The target was large ribosomal subunit protein eL18 from Picrophilus torridus.

Its sequence: MSVKVEKKTDSYLKDTIQKLLERSRESGSVFWRDIAIRLSSSRKNYATVNLGKLQRIASDDDIIVIPGYLLSSGVFNKKIKVSAFKISEKALKKLNDAGSEFVNLVDLASENPKGTNIKIIR

The starting nanobody, numbered sequentially like the target: EVQLVESGGGLVQPGGSLTLSCAASGFTVSNYPMAWYRQAPGKKRELVAGIFKSGATIYMDSVKGRFTISRDNAKNSVYLQMNSLRAEDTAVYYCATRRYASYYGITDEEGYDLWGQGTLVTVSS

Structure prediction before any mutation:
Amino acid sequence: MSVKVEKKTDSYLKDTIQKLLERSRESGSVFWRDIAIRLSSSRKNYATVNLGKLQRIASDDDIIVIPGYLLSSGVFNKKIKVSAFKISEKALKKLNDAGSEFVNLVDLASENPKGTNIKIIR
Amino acid sequence: EVQLVESGGGLVQPGGSLTLSCAASGFTVSNYPMAWYRQAPGKKRELVAGIFKSGATIYMDSVKGRFTISRDNAKNSVYLQMNSLRAEDTAVYYCATRRYASYYGITDEEGYDLWGQGTLVTVSS
Repeated sequence: MSVKVEKKTDSYLKDTIQKLLERSRESGSVFWRDIAIRLSSSRKNYATVNLGKLQRIASDDDIIVIPGYLLSSGVFNKKIKVSAFKISEKALKKLNDAGSEFVNLVDLASENPKGTNIKIIR
Repeated sequence: EVQLVESGGGLVQPGGSLTLSCAASGFTVSNYPMAWYRQAPGKKRELVAGIFKSGATIYMDSVKGRFTISRDNAKNSVYLQMNSLRAEDTAVYYCATRRYASYYGITDEEGYDLWGQGTLVTVSS
């Protein structure tokens, strides 16, 4: 059985948490520390969000962070910037087709170190 | 016909300055993240500086305060201003972008789908 996927996921998770904490320290903002803490908890506590939920609750031009997984179920046509710990390939395609942008958590933290105007969605 | 062309490399003394240019054709630079990478002889290619679609910038630690990445939308170009150059800055410098959506970040070399051919910078007395 493949253990390699689990090892890569653990390494990526640890690296993500470390970098978010670094960004929080550099900016003086607690926003990214909060996201890092959520990702440090048990994986059963991670958000799992489908695009259909974002369609119902997001407004165009929103900046959204999902502390967990972004999945593809539902109709989606909003124009937003969204970030998550992981995204399915189908969800990524749907975002692109709608003219939306996906940015991984570390990049968004580098781009927006204070977490200004970001909505957290679970 | 989509391409990136770097220019401005050359020989410079330690402490000197140099400006690299990256001209893009076939796409609009302001719609994508852009990055400068460099590769010194015998070393892995490494991120030097990046500029996000939003205009926000990042730098590797060793160049912070010495190098500045910028974008000129009218000329569809990205620049790297390099000041206080050191011998360890000697490398081939590459401009790169990611035009297709990806979960890779700006620091992830694997996420870049378009690279220039490179321009050599030599810092030597």

All structures and effects on binding were a prediction model's guesses, presumably reasonable but never measured.

## Mutant 1: K53H

The first swap, K53H, replaced a lysine in the binder's CDR2 that only grazed target E101. Predicted binding went down, so the starting design remained the current lead. Histidine just brushed target E101 and E111. Elsewhere, binder S54 and Y103 gained contacts while A101 came off target L92, a mixed picture with no clear explanation.

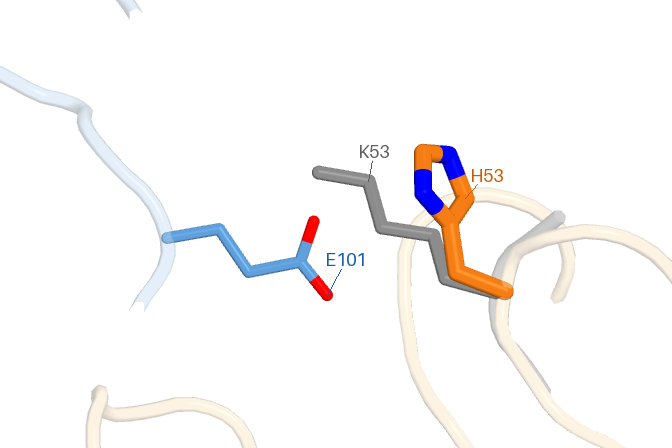
K53H beside target E101, with the old side chain gray, the new one orange and the target blue. Each close-up shows one of several predicted models, with close polar atoms joined by dashes; the discussion ignores those that don't recur across predictions.

## Mutant 2: S54N, A56R, Y104G

In CDR2, S54 hydrogen-bonded to target E111 and A56 rested against it, while Y104 in CDR3 skimmed target N104 and D107. From what the model said, swapping all three likely diminished binding greatly. The mutant could not be placed reliably on the target. Larger side chains may have crowded E111, but no single swap could be blamed.

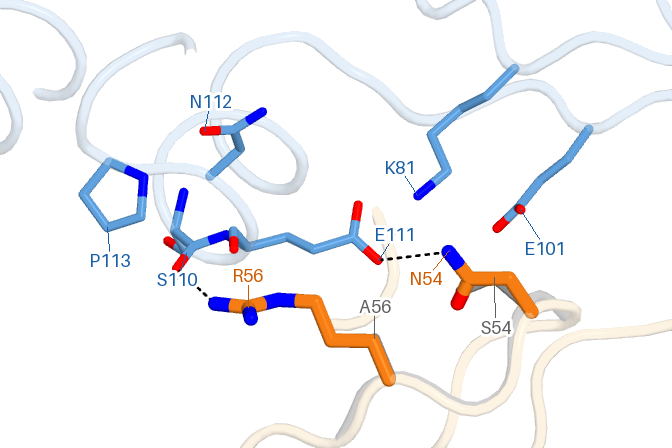
A56R and S54N, with the old binder laid onto the new pose, near target E101, S110 and E111.

## Mutant 3: I58K

I58K added a charge to CDR2 where isoleucine had hardly reached target S110. The computed call was essentially no change, and the lead stayed. Lysine sat near the similarly positive target R23, and binder A101 left target L92, apparently at little cost.

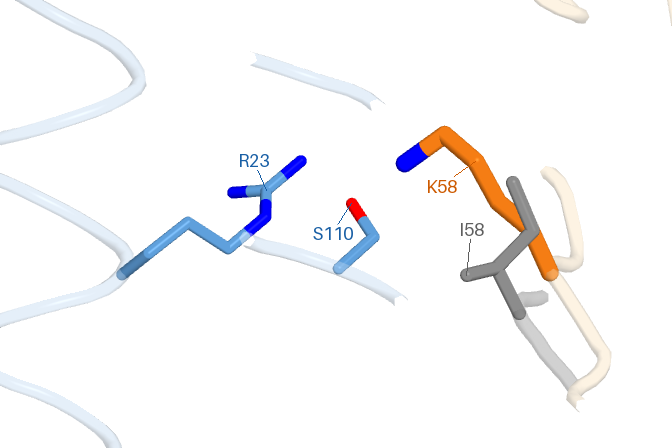
I58K with target R23 and S110.

## Mutant 4: S54D

S54D changed only the serine that hydrogen-bonded to target E111. It was predicted to make the binder far less potent than the current lead. No dependable complex emerged. Losing a small hydrogen-bond donor probably hurt, and putting an acid beside a glutamate may have compounded it.

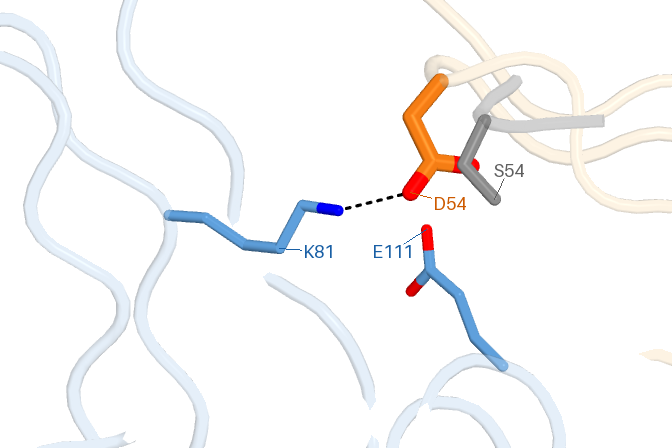
S54D with target K81 and E111.

## Mutant 5: N31I, F52L, S54R

N31 in CDR1 had no lasting contact, F52 in CDR2 lay against target D107, S110 and E111, and binder S54 bonded to E111. The three swaps left a much weaker predicted binder, with no trustworthy placement. Offering E111 an opposite charge was apparently not enough in this combination.

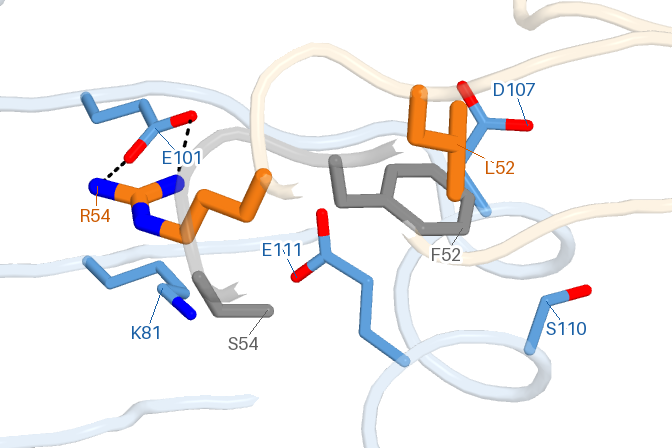
F52L and S54R with target D107, S110 and E111.

## Mutant 6: V29L

V29L enlarged a CDR1 residue that had no regular partner on the target. Modelled engagement was probably reduced relative to the current lead. Leucine found no partner either. Binder E110 met target K8, and binder D108 came near target D15, so any loss may have come indirectly, from repulsion between those aspartates.

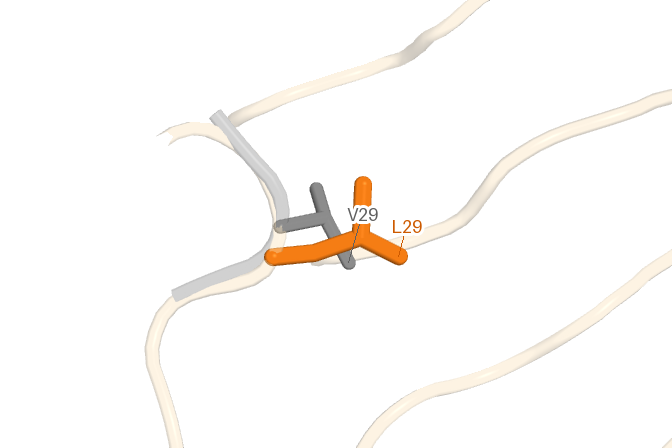
V29L, with the old binder laid onto the new pose and no target residue close enough to draw.

## Mutant 7: S54E, S102L, I106N

Along with the serine at target E111, this mutant changed two CDR3 residues. S102 had brushed target L92 and F102, and I106 had leaned on target D107 with a backbone hydrogen bond. Predicted binding fell sharply, and the model found no convincing arrangement. That fitted a need for serine at binder position 54, though the other swaps could have contributed.

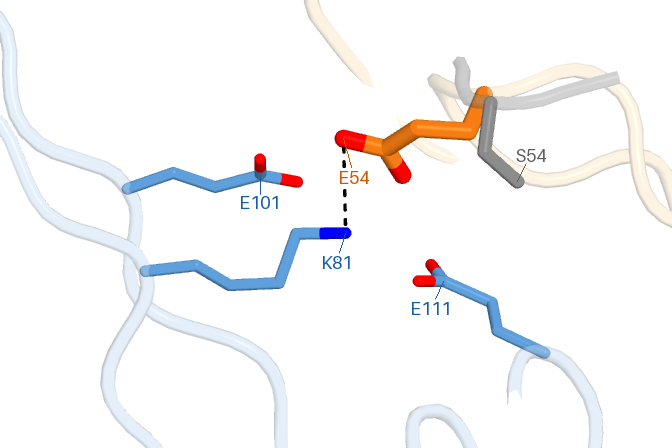
S54E with target K81, E101 and E111.

## Mutant 8: I106Y

I106Y put an aromatic ring in place of the CDR3 isoleucine resting on target D107. According to the model, it enhanced binding, and this mutant became the current lead. Tyrosine kept both the packing and the backbone hydrogen bond. Binder K53 gained a salt bridge to target E101, while binder Y103 settled against target L92 and lost its backbone bond to target N104. The gain may have come from a subtle reseating of both loops.

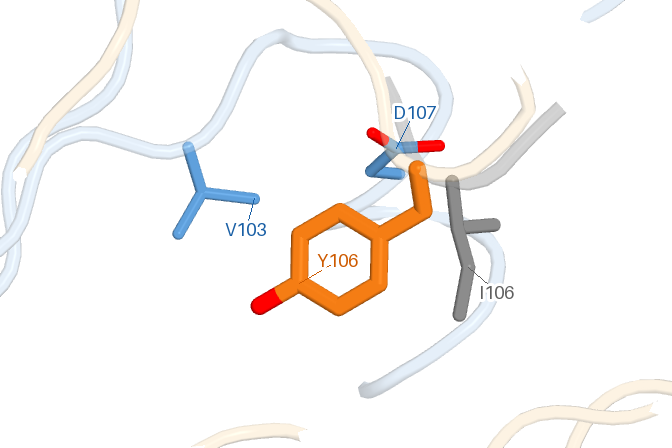
I106Y with target V103 and D107.

## Mutant 9: F52N

F52N exchanged the CDR2 ring lying across target D107, S110 and E111 for a small amide. The computed verdict was a large loss. No reliable complex was found, which suggested that this stretch of target helix needed a broad side chain to cover it.

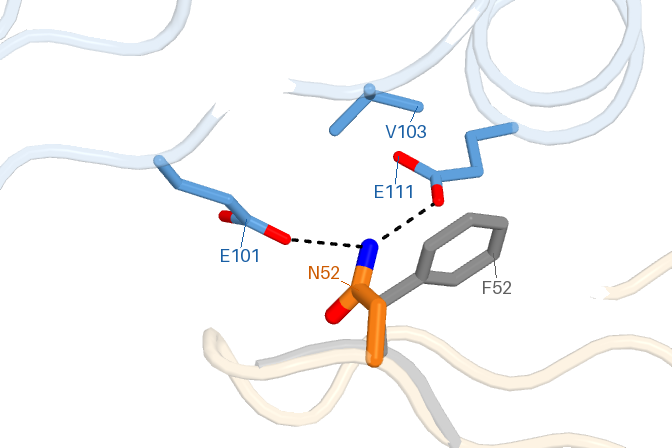
F52N, with the old binder laid onto the new pose, near target E101, V103 and E111.

## Mutant 10: S54R, A101Y, Y106I

Binder S54 bonded to target E111, while the backbones of binder A101 and Y106 bonded to target N96 and D107, respectively. Swapping all three was expected to make the binder far less potent than the current lead. Its placement became uncertain. Reverting to isoleucine presumably surrendered the earlier gain, and the two bulky replacements may not have fitted.

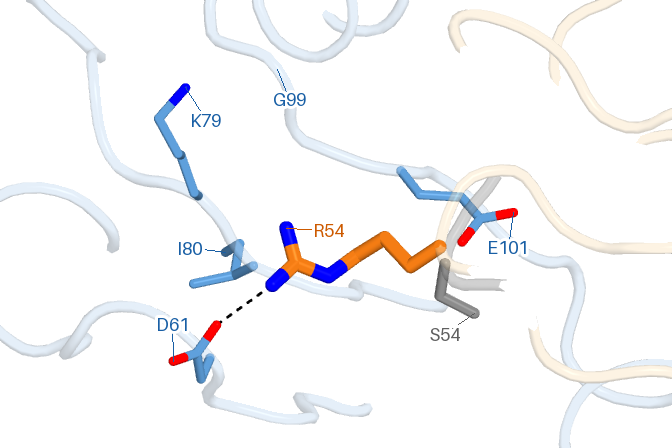
S54R, with the old binder laid onto the new pose, near target D61, K79 and E101.

## Mutant 11: A101S

A101S added a hydroxyl to the CDR3 alanine whose backbone bonded to target N96. It left an about equally good predicted binder and was not kept. Serine held that bond, nestled against target F102 and hydrogen-bonded to its backbone. Losses elsewhere perhaps cancelled the benefit: binder K53 lost its salt bridge, F52 left target S110, and Y103 left target L92.

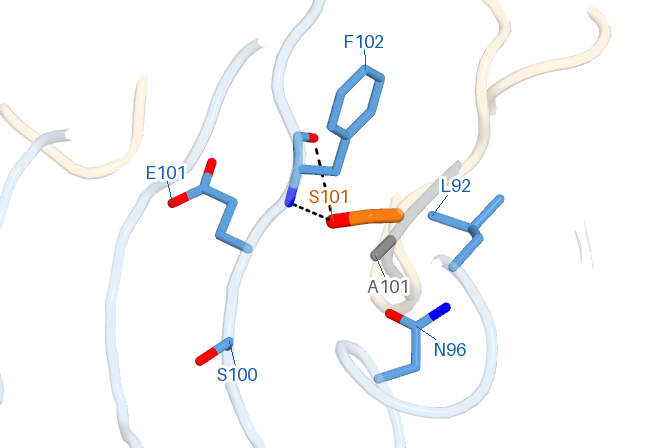
A101S with target L92, N96 and F102.

## Mutant 12: K53N, A101L, Y103N

Here the old binder residues supplied the salt bridge to target E101, the backbone bond to target N96 and packing against target L92, in that order. Computed engagement was greatly reduced, and no credible complex remained. Lost charge, crowding by leucine and the missing ring were all possible causes.

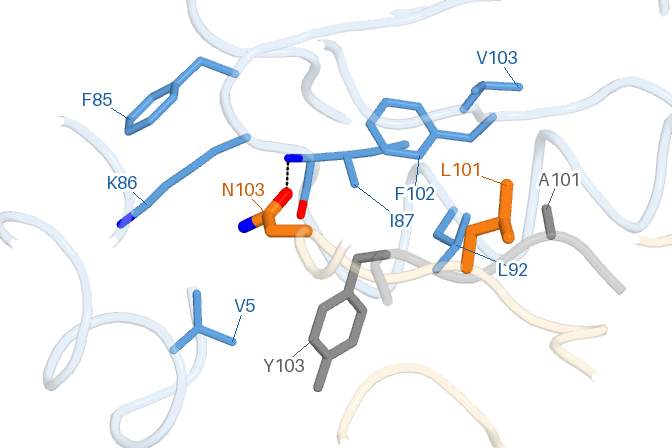
Y103N and A101L with target I87, L92 and F102.

## Mutant 13: Y103S

Y103S on its own removed the CDR3 ring that lay against target L92. Predicted binding stayed about level, and the lead was unchanged. Serine only skimmed target I87, L92 and F102, and binder F52 slipped off target S110. The tyrosine ring therefore seemed dispensable.

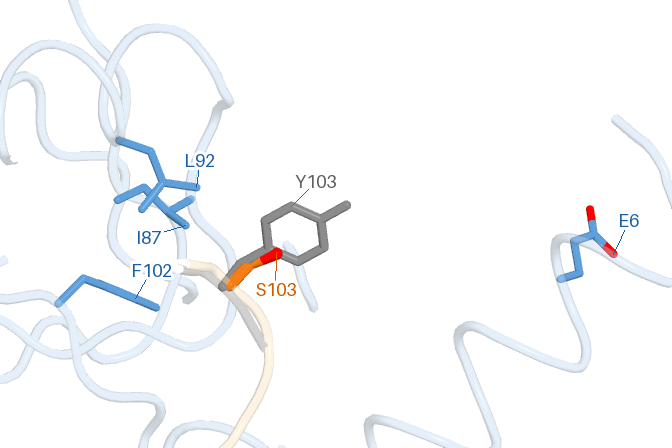
Y103S with target I87, L92 and F102.

## Mutant 14: K53R, Y100N, G105R

Binder K53 formed the salt bridge to target E101. In CDR3, Y100 grazed target N96, and G105 hardly reached target N104 and D107. The model indicated that the three swaps greatly enhanced binding, and all were carried into the new lead.

R53 kept the bridge, and N100 still only grazed its neighbour. R105, however, stretched along target Y12, N104 and V106, formed a salt bridge with D15 and hydrogen-bonded to T16, despite the positive K19 nearby. Binder Y103 regained its backbone bond to target N104, while F52 left target S110. R105 looked like the main contributor, although this mutant alone could not establish that.

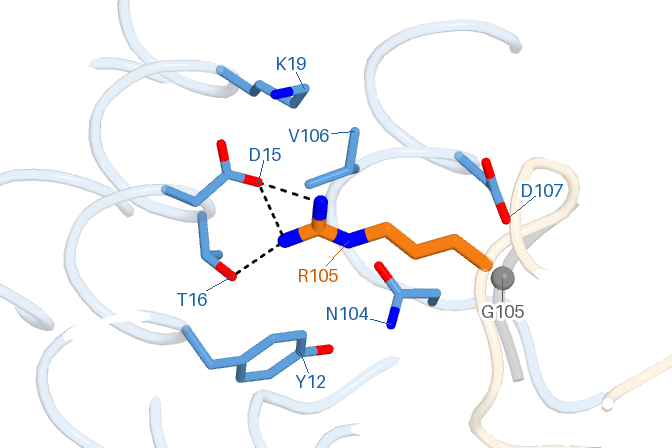
G105R with target Y12, D15, T16, K19, N104 and V106.

## Mutant 15: R105G

R105G removed only the arginine reaching target Y12, D15 and T16. The predicted result was a large loss against the current lead. Glycine made just glancing contact with target N104 and D107. Packing shifted elsewhere, and binder A101 and Y103 lost their backbone bonds. This isolated the arginine's importance and suggested that it also steadied the rest of CDR3.

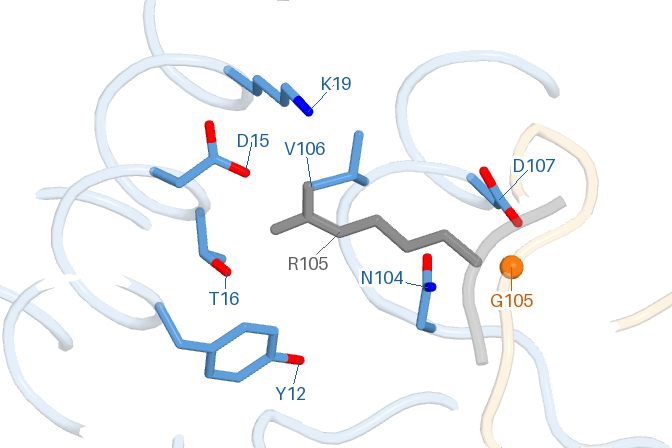
R105G with target Y12, D15, T16, N104 and D107.

## Mutant 16: A101S

A101S came up again, now in a lead where the alanine touched target L92 and N96 and bonded to N96 through its backbone. It was predicted to make the binder more potent, and this mutant became the current lead.

Serine kept the backbone bond, added hydrogen bonds to target N96 and the backbone of target F102, and fitted against target E101 and F102. Binder S54 and N100 also gained packing. This time the salt bridge from binder position 53 survived, which may explain why the same swap fared differently.

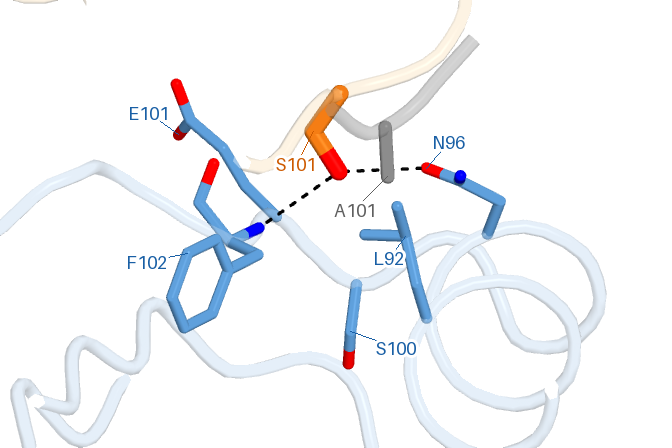
A101S with target N96, E101 and F102.

## Mutant 17: F52L, N100R, R105G

Binder F52 covered target D107 and E111, N100 rested on target N96, and R105 occupied the site around target D15. These swaps left a far weaker binder in the prediction. Leucine touched target S110 and E111, glycine made little contact, and binder S54 and A56 let go of E111. New salt bridges, from binder R100 to target D97 and binder R98 to target D107, apparently could not compensate. Losing R105 might alone have explained the drop.

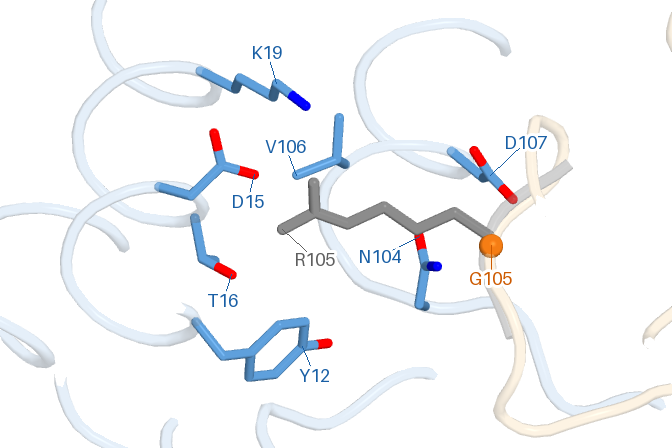
R105G with target Y12, D15, T16 and V106.

## Mutant 18: A56K, S101V, R105W

Binder A56 sat against target E111, S101 hydrogen-bonded to target N96 and F102, and R105 paired with target D15. With all three swapped, modelled engagement fell far below the current lead's, and the binder had no well-defined position. Valine lacked the hydroxyl, tryptophan lacked the charge and lysine added bulk, so any of them could have mattered.

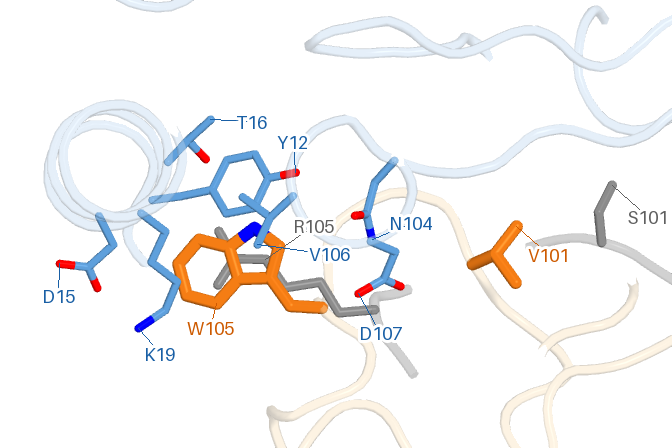
R105W and S101V with target Y12, D15, T16 and N104.

## Mutant 19: Y103L

Y103L replaced a CDR3 tyrosine that now held target N104 through a backbone hydrogen bond. Predicted binding hardly moved, and the swap was not kept. Leucine preserved the bond and lay against target I87 and F102, while binder S54 and S101 lost some packing. Once again, the side chain here seemed to matter little.

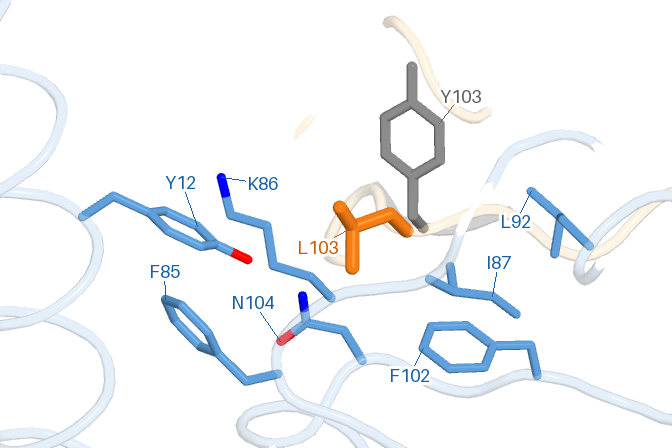
Y103L with target I87, F102 and N104.

## The final design and what the target wanted

The best design was mutant 16, which carried K53R, Y100N, A101S, G105R and I106Y. It had a confidently modelled interface and was predicted to bind far better than the start.

Its sequence: EVQLVESGGGLVQPGGSLTLSCAASGFTVSNYPMAWYRQAPGKKRELVAGIFRSGATIYMDSVKGRFTISRDNAKNSVYLQMNSLRAEDTAVYYCATRRNSSYYRYTDEEGYDLWGQGTLVTVSS

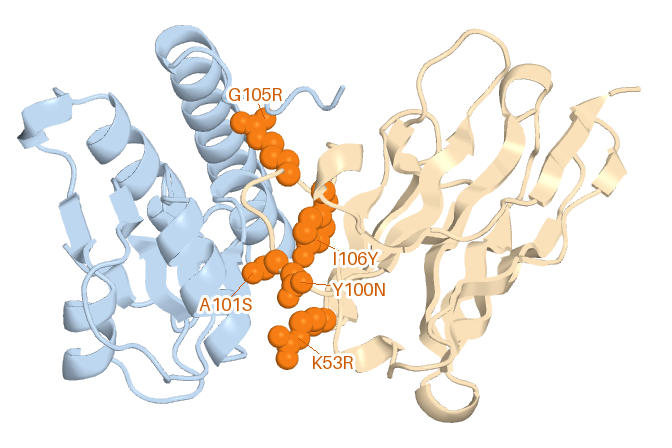
The whole final complex, with the target pale blue, the binder pale orange and the side chains that differ from the start as orange spheres.

In CDR3, the predictions most clearly favored arginine at 105, long enough to lie along target Y12 and able to bond with D15 and T16. They also favored tyrosine at 106 against target D107 and, in the lead carrying R105, a small serine at 101 bonding to target N96 and F102. Binder position 103 tolerated serine or leucine, and the value of N100 was never isolated.

In CDR2, they favored an aromatic F52 over target D107 and E111, a positive residue at 53 facing target E101, and the small S54 and A56 beside target E111, though A56 was never changed alone.

The clearest things to avoid were stripping the arginine from binder position 105, putting a small polar residue at 52 and replacing serine at 54. Bulkier residues at 56 and 101 also fared badly in the predictions, but were only ever tried alongside other swaps.